Fitting an antibody to an acidic surface with hydrophobic patches

How does a binder grip a surface where carboxylates lie beside oily and aromatic side chains? It must cover the nonpolar parts while leaving the acids access to water or a polar partner. The target posing this problem is a Eubacteriales protein, possibly a single domain, annotated with a prokaryotic membrane lipoprotein lipid attachment site profile. Every structure and outcome here is a computed prediction, and none draws on binding measurements.

Target sequence: MSCPNCKCNKSKISNDEYEELKEYFKDEIQDYKIVDYIKDNGNHSSYVEVELEDYIVEIEDIDTDNLNLDKVIDALIRNSVK

Starting antibody Fv: VH: EVQLVESGGGLVQPGGSLRLSCAASGFDFSRSRQHWVRQAPGKGLEWVASIRKLRDSIYYADSVKGRFTISADTSKNTAYLQMNSLRAEDTAVYYCARLDPSLLLRPFAYWGQGTLVTVSS VL: DIQMTQSPSSLSASVGDRVTITCRASQSIGLALAWYQQKPGKAPKLLIYSVSNLQSGVPSRFSGSRSGTDFTLTISSLQPEDFATYYCQQTYGKPRTFGQGTKVEIK

Backbone model:
Amino acid sequence: MSCPNCKCNKSKISNDEYEELKEYFKDEIQDYKIVDYIKDNGNHSSYVEVELEDYIVEIEDIDTDNLNLDKVIDALIRNSVK
Amino acid sequence: EVQLVESGGGLVQPGGSLRLSCAASGFDFSRSRQHWVRQAPGKGLEWVASIRKLRDSIYYADSVKGRFTISADTSKNTAYLQMNSLRAEDTAVYYCARLDPSLLLRPFAYWGQGTLVTVSS
Amino acid sequence: DIQMTQSPSSLSASVGDRVTITCRASQSIGLALAWYQQKPGKAPKLLIYSVSNLQSGVPSRFSGSRSGTDFTLTISSLQPEDFATYYCQQTYGKPRTFGQGTKVEIK
Repeated sequence: MSCPNCKCNKSKISNDEYEELKEYFKDEIQDYKIVDYIKDNGNHSSYVEVELEDYIVEIEDIDTDNLNLDKVIDALIRNSVK
Repeated sequence: EVQLVESGGGLVQPGGSLRLSCAASGFDFSRSRQHWVRQAPGKGLEWVASIRKLRDSIYYADSVKGRFTISADTSKNTAYLQMNSLRAEDTAVYYCARLDPSLLLRPFAYWGQGTLVTVSS
Repeated sequence: DIQMTQSPSSLSASVGDRVTITCRASQSIGLALAWYQQKPGKAPKLLIYSVSNLQSGVPSRFSGSRSGTDFTLTISSLQPEDFATYYCQQTYGKPRTFGQGTKVEIK
């Protein structure tokens, strides 16, 4: 679960900068889809495959229920800001 | 360790052809975009072409479109730039470059050493 | 294409000087701005990404900042190894474009 109050993010990214990053990722994302697979231990799992200009990346820790572009963008920003 | 090594540069006459190679290691080659960037002698940097082999996503700069063809061989972790109908203004050091996906807004973090292409009579 | 206008084209400075290089984008690029250093005969080296983040191994005398579409690279106390050409690059639009470069020379 990411920081719901974003206090851990406000010391590094302003609300304006966050909105600029959202616009950046809106333009960068070409497509996304849920990919289901079976782990080596036999358990079912899923990830979100995101096609960007320079990469096709896999996001595993994302809620796939009612997946939408905003959720994908938020996950990309979280992984980019660290 | 990420390494990029260009090869294939040389002297060629106008109208001639040349094929550049960029051998890569330390990446998921097919899922990451390979870029070519060139630098004419005493001039700045100009992006030329790129390929992401997975789903064959290819782009060219207008200055080379129709004359250059980019390709990749995933079994060799190597990208190629086939340059045809070469002109004097194509004279440059050609670099291959890649992004580091962990860096925000994805700058060119990795560069090869470059290979010189000279187009002259 | 997004144009990056870099100034000055060249400058002369002494060791210990504070050096400032400016880059202006022709449209908004948000935080998508990188700086590179290039020495003669060598490939460019990433210095700063996302306006102000130092790449690993880059000395703290290098810093970057933004005001709107104006971006600044600052070297707080120039060292002998800093004589090089510096390029900005926008990474927002397609194609990614570079400034024309700023050559920093010893006075």

Residues are numbered sequentially along each chain, without an antibody numbering scheme. A script chooses the edits, and each trial is compared with the incumbent, the best design so far.

1. What happens with heavy-chain L105F in CDR-H3 and light-chain L31I in CDR-L1? The pair ranks lower. In the incumbent, these leucines rest against a target helix, the first at L21 and Y24, the second at E17 and L21. The variant cannot be placed reliably, so its contacts are unknown and neither edit can be singled out.

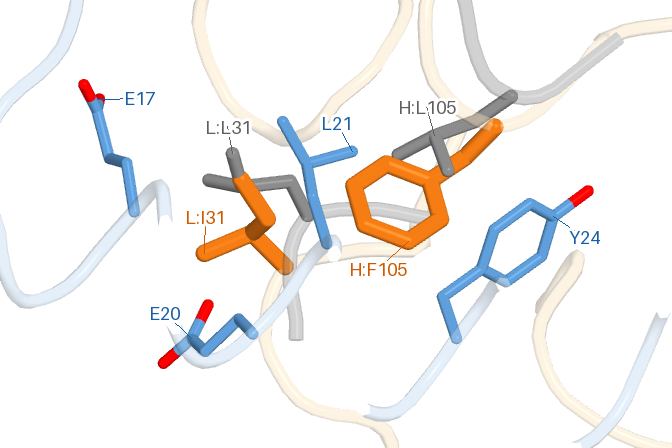
Heavy-chain L105F and light-chain L31I near target E17, E20, L21 and Y24, with old side chains gray, new ones orange and target residues blue. Each close-up shows one of several predicted models, with close polar atoms joined by dashes; the text goes by what most predictions agree on, which may be fewer bonds.

2. Does heavy-chain L54I in CDR-H2 make a difference? It scores about level with the incumbent. Leucine leans on target I56, whereas isoleucine makes no lasting contact. Other contacts come and go, but this hydrophobic touch appears dispensable.

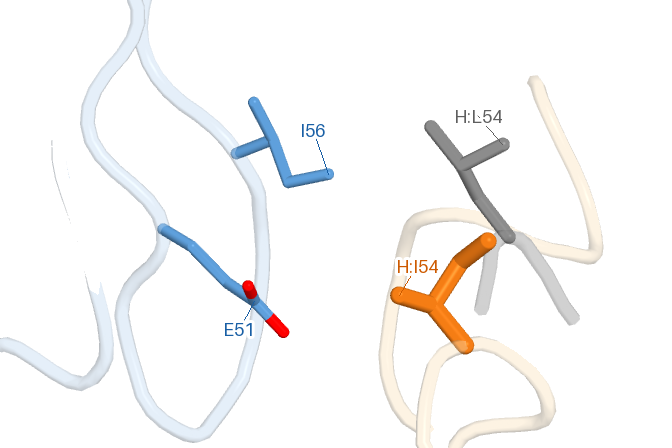
Heavy-chain L54I with target E51 and I56.

3. How does heavy-chain R31K in CDR-H1 fare? The rank hardly moves. Arginine forms salt bridges with target E49 and E58, while lysine keeps only the one to E58. Both make a backbone hydrogen bond with target I56, so the reach to E49 seems to matter little.

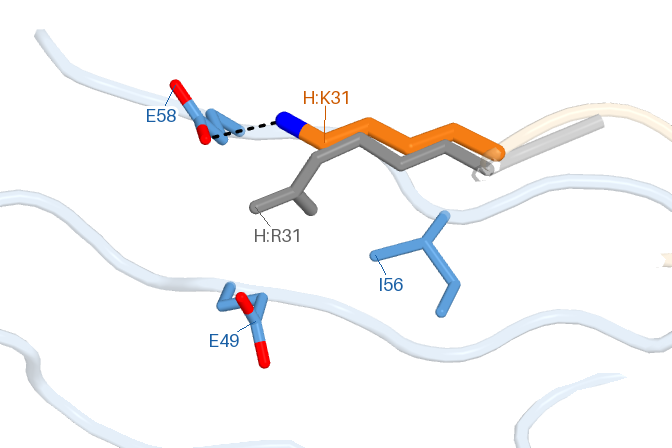
Heavy-chain R31K with target E49, I56 and E58.

4. What comes of heavy-chain R52Y in CDR-H2 together with D100W in CDR-H3? The result is inferior by the score. The arginine pairs with target E51 and hydrogen-bonds to the backbone of L52 and E53, and the aspartate's backbone bonds to target Y55. No dependable pose emerges for the variant. Losing arginine's charge and hydrogen-bond donors is a plausible cause, but so is adding tryptophan's bulk.

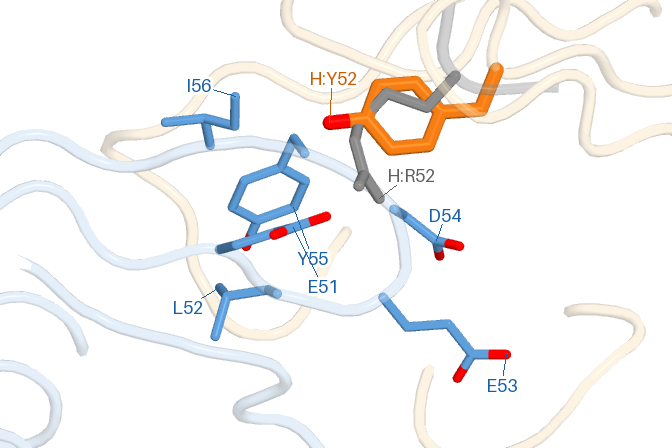
Heavy-chain R52Y with target E51 through I56.

5. Where do light-chain L31I and Y92F, the latter in CDR-L3, leave the design? It ranks about the same. Isoleucine preserves the contacts with target E17 and L21. Phenylalanine still meets target Y24 but lacks the hydroxyl to bond with D27. Tolerance of L31I here casts suspicion on heavy-chain L105F in trial 1, without proving it responsible.

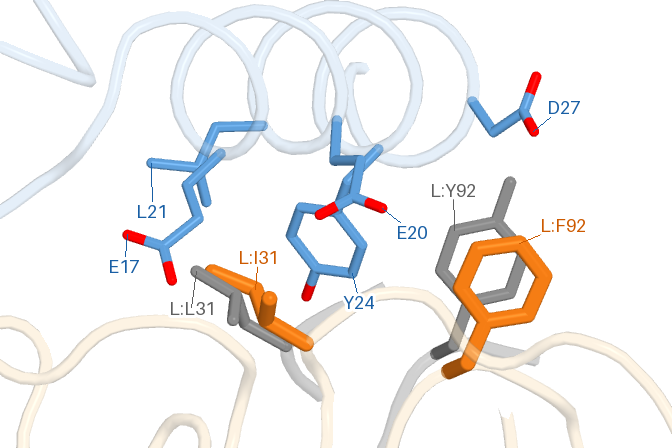
Light-chain L31I and Y92F with target E17, E20, L21, Y24 and D27.

6. What does heavy-chain L104I in CDR-H3 do? It scores on a par with the incumbent. Isoleucine retains leucine's contact with target S80 and adds L21, while heavy-chain L99 loses its backbone hydrogen bond to target Y55. Either aliphatic shape seems acceptable.

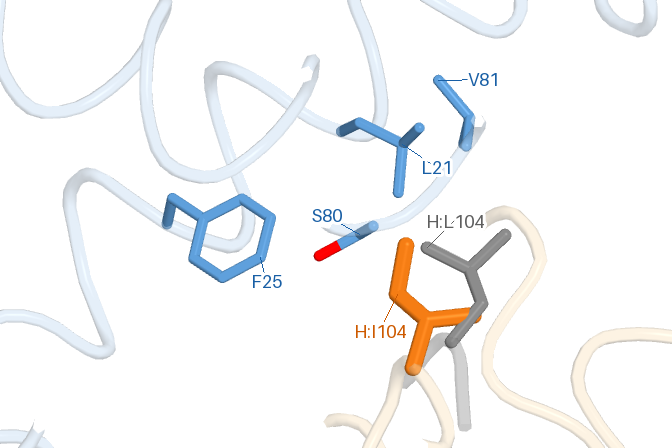
Heavy-chain L104I with target L21, F25, S80 and V81.

7. How do heavy-chain R31Y and light-chain Y92K compare with the incumbent? They are roughly even by the score. Tyrosine gives up the salt bridges to target E49 and E58, but lies against I56 and keeps the backbone bond to it. Lysine only grazes target Y24 and loses the bond to D27. Neither original side chain looks essential in this pose.

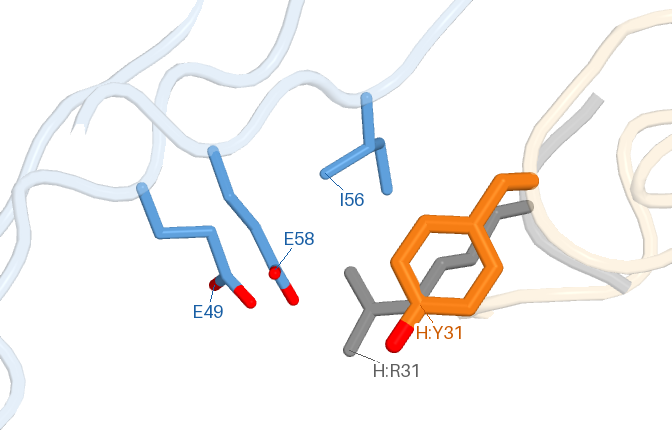
Heavy-chain R31Y with target E49, I56 and E58.

8. What follows from heavy-chain Y59F in CDR-H2? The ranking is essentially unchanged. The ring stays against target E53, but the hydrogen bond goes with the hydroxyl. Water may serve that carboxylate just as well.

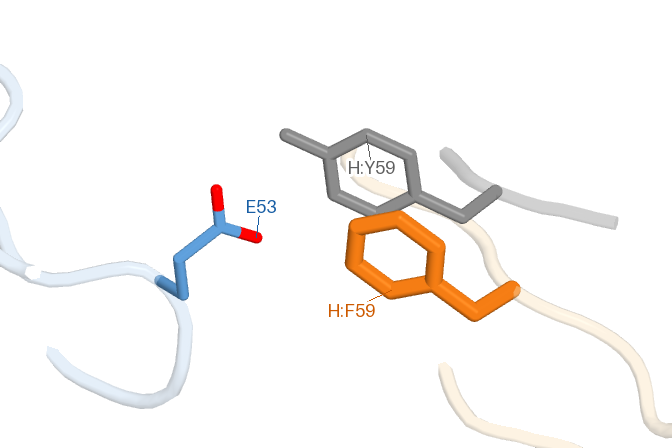
Heavy-chain Y59F with target E53.

9. And heavy-chain R33I in CDR-H1? It scores below the incumbent. Arginine lies along target D54 and hydrogen-bonds to the backbone of E53, while its own backbone bonds to that of D54. With isoleucine the complex is too uncertain to read. This lone edit suggests that the acidic loop favors a long, positive hydrogen-bond donor over a branched hydrocarbon.

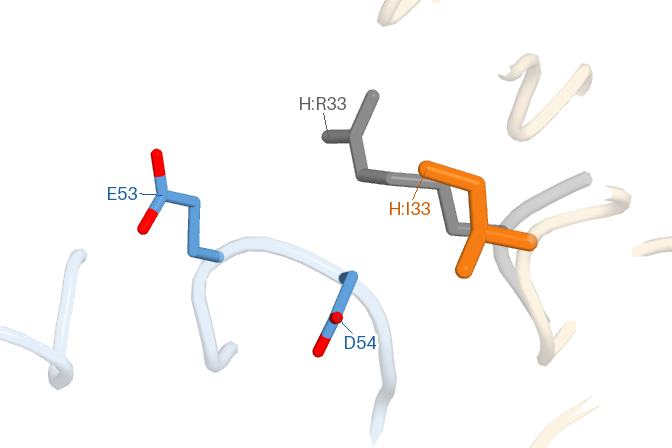
Heavy-chain R33I with target E53 and D54.

10. What is the effect of heavy-chain L99W and L104R, both in CDR-H3? Together they rank about level. Tryptophan covers target D54 and Y55 as leucine does, though without the backbone bond to Y55, and arginine keeps the contact with target S80. With salt bridges both gained and lost elsewhere, the larger side chains bring no evident advantage.

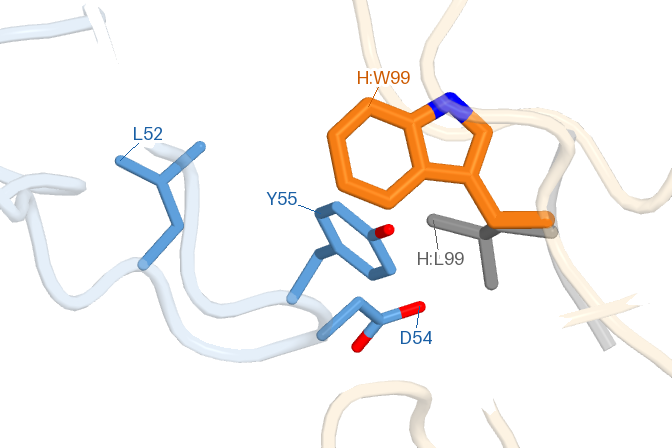
Heavy-chain L99W with target L52, D54 and Y55.

11. How does light-chain G30V in CDR-L1 turn out? It ranks higher and becomes the incumbent. Glycine scarcely reaches target E20, whereas valine nestles against E17, E20 and L21, probably covering the leucine and the nonpolar stems of the glutamates. The pose also shifts: heavy-chain L104 gains target V57, the backbone of heavy-chain L103 bonds to target Y55, and heavy-chain R55 leaves the like-charged target K33. The benefit may come partly from this rearrangement.

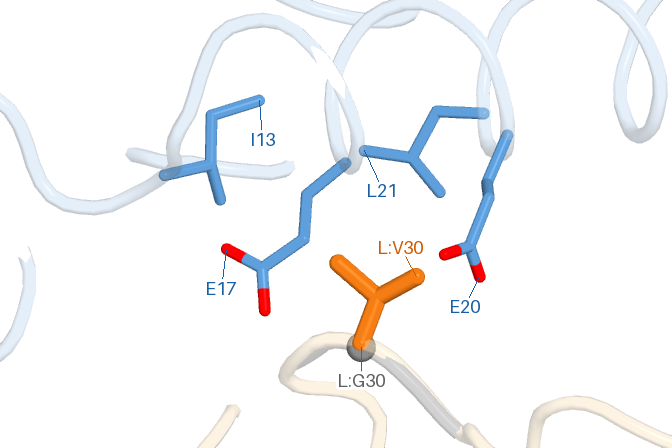
Light-chain G30V with target I13, E17, E20 and L21, the old binder overlaid on the new pose.

12. What about heavy-chain R52Y with light-chain S50F in CDR-L2? This combination scores below the incumbent. Tyrosine touches target E53 and D54 but forfeits the salt bridge to E51 and the bonds to the backbone of L52 and E53. Phenylalanine reaches target L21, S80 and V81, where serine only brushes S80. Both trials containing R52Y rank lower, which implicates the lost arginine, although neither isolates it.

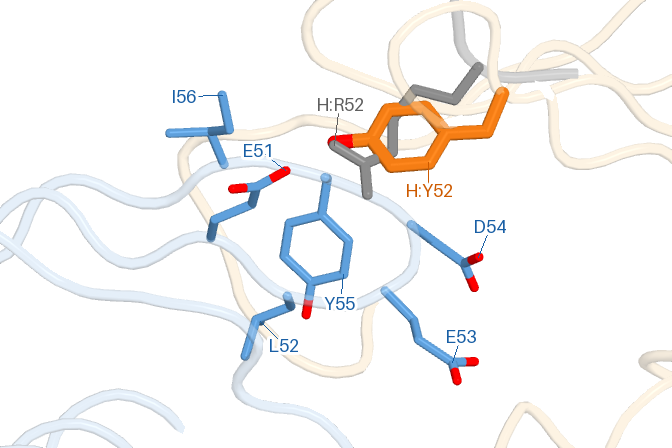
Heavy-chain R52Y with target E51 through I56.

13. How do heavy-chain S32L in CDR-H1 and L99N in CDR-H3 perform? The pair is superior by the score and joins G30V in the incumbent. Leucine settles against target Y55, which serine hardly touches in this pose. Asparagine keeps the contacts with target D54 and Y55, and heavy-chain H35 regains a hydrogen bond to D54 lost in trial 11. A hydrocarbon beside the ring and an amide beside the acid make chemical sense, but the credit cannot be divided.

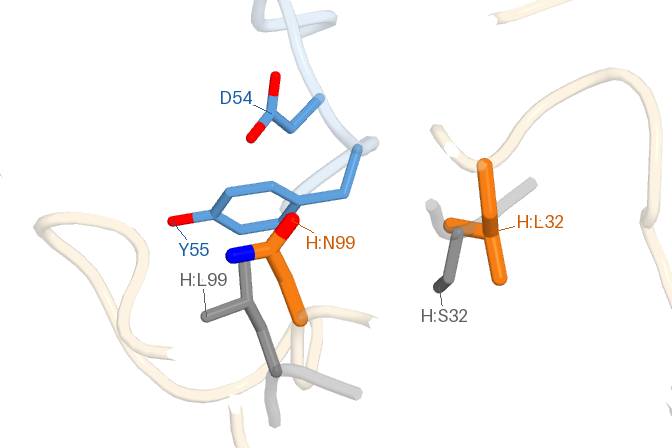
Heavy-chain L99N and S32L with target D54 and Y55.

14. What results from heavy-chain S102D in CDR-H3 and light-chain V30I? The design ranks far lower. Isoleucine touches target E20 and Y24, losing valine's contacts with E17 and L21. Neither serine nor aspartate engages the target consistently, but the neighboring heavy-chain L103 and L104 lose their holds on target Y55 and V57. Extra bulk at the helix or added negative charge near an acidic target could be responsible.

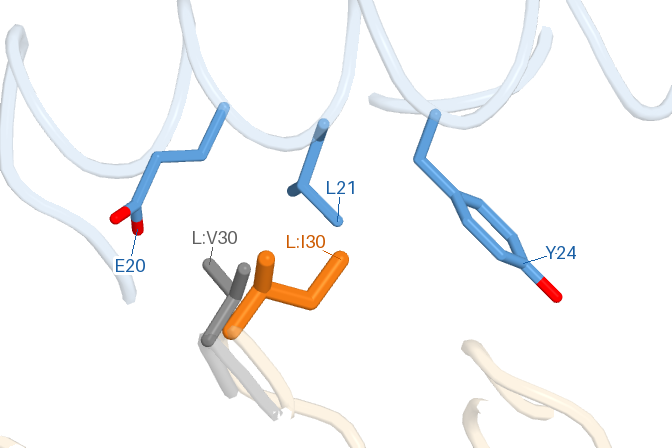
Light-chain V30I with target E20, L21 and Y24, the old binder overlaid on the new pose.

15. Where does heavy-chain L104P with light-chain R96W in CDR-L3 land? It scores far below the incumbent. Proline keeps target V57, N79 and S80 and adds F25 and L76. Tryptophan touches target D54 but cannot replace arginine's salt bridge, and heavy-chain R33 loses its bonds to target E53. Weakened charge pairing may outweigh the wider nonpolar contact, though proline could also distort CDR-H3.

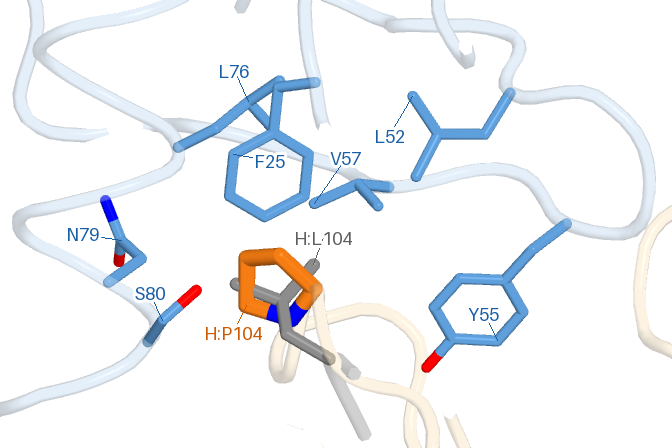
Heavy-chain L104P with target F25, L52, Y55, V57, L76, N79 and S80.

The best design comes from trial 13 and carries light-chain G30V with heavy-chain S32L and L99N. It ranks far higher than the start, and its predicted interface is moderately confident.

Final sequence: VH: EVQLVESGGGLVQPGGSLRLSCAASGFDFSRLRQHWVRQAPGKGLEWVASIRKLRDSIYYADSVKGRFTISADTSKNTAYLQMNSLRAEDTAVYYCARNDPSLLLRPFAYWGQGTLVTVSS VL: DIQMTQSPSSLSASVGDRVTITCRASQSIVLALAWYQQKPGKAPKLLIYSVSNLQSGVPSRFSGSRSGTDFTLTISSLQPEDFATYYCQQTYGKPRTFGQGTKVEIK

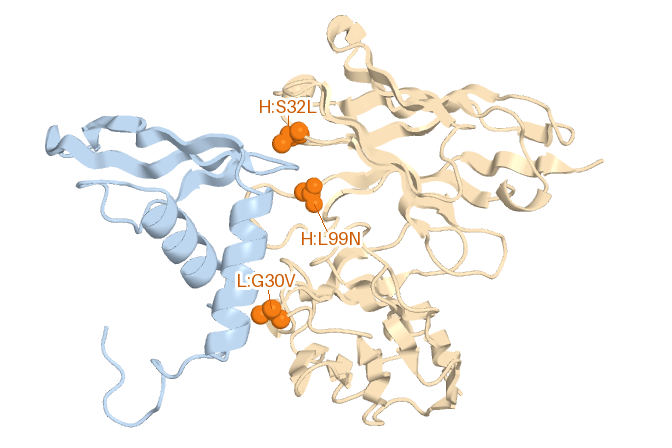
The whole final complex, with the target pale blue, the binder pale orange and side chains that differ from the start as orange spheres.

So what does this target want? The predictions favor positive hydrogen-bond donors around target E51, E53 and D54, supplied by heavy-chain R33 and R52 and light-chain R96. The evidence is most direct for R33. Beside target Y55 and D54, they favor heavy-chain L32 and N99 as a pair. On the helical side, they favor a compact hydrophobe, light-chain V30, against target L21, with heavy-chain L104 and L105 covering the area around target V57, S80 and Y24. Heavy-chain positions 31, 54 and 59 and light-chain position 92 tolerate the substitutions tried in the starting pose.

The predictions argue against trading the three central arginines for hydrophobic or aromatic side chains. More tentatively, since these edits come only in pairs, they disfavor isoleucine at light-chain 30, and aspartate at 102, proline at 104 or phenylalanine at 105 in the heavy chain.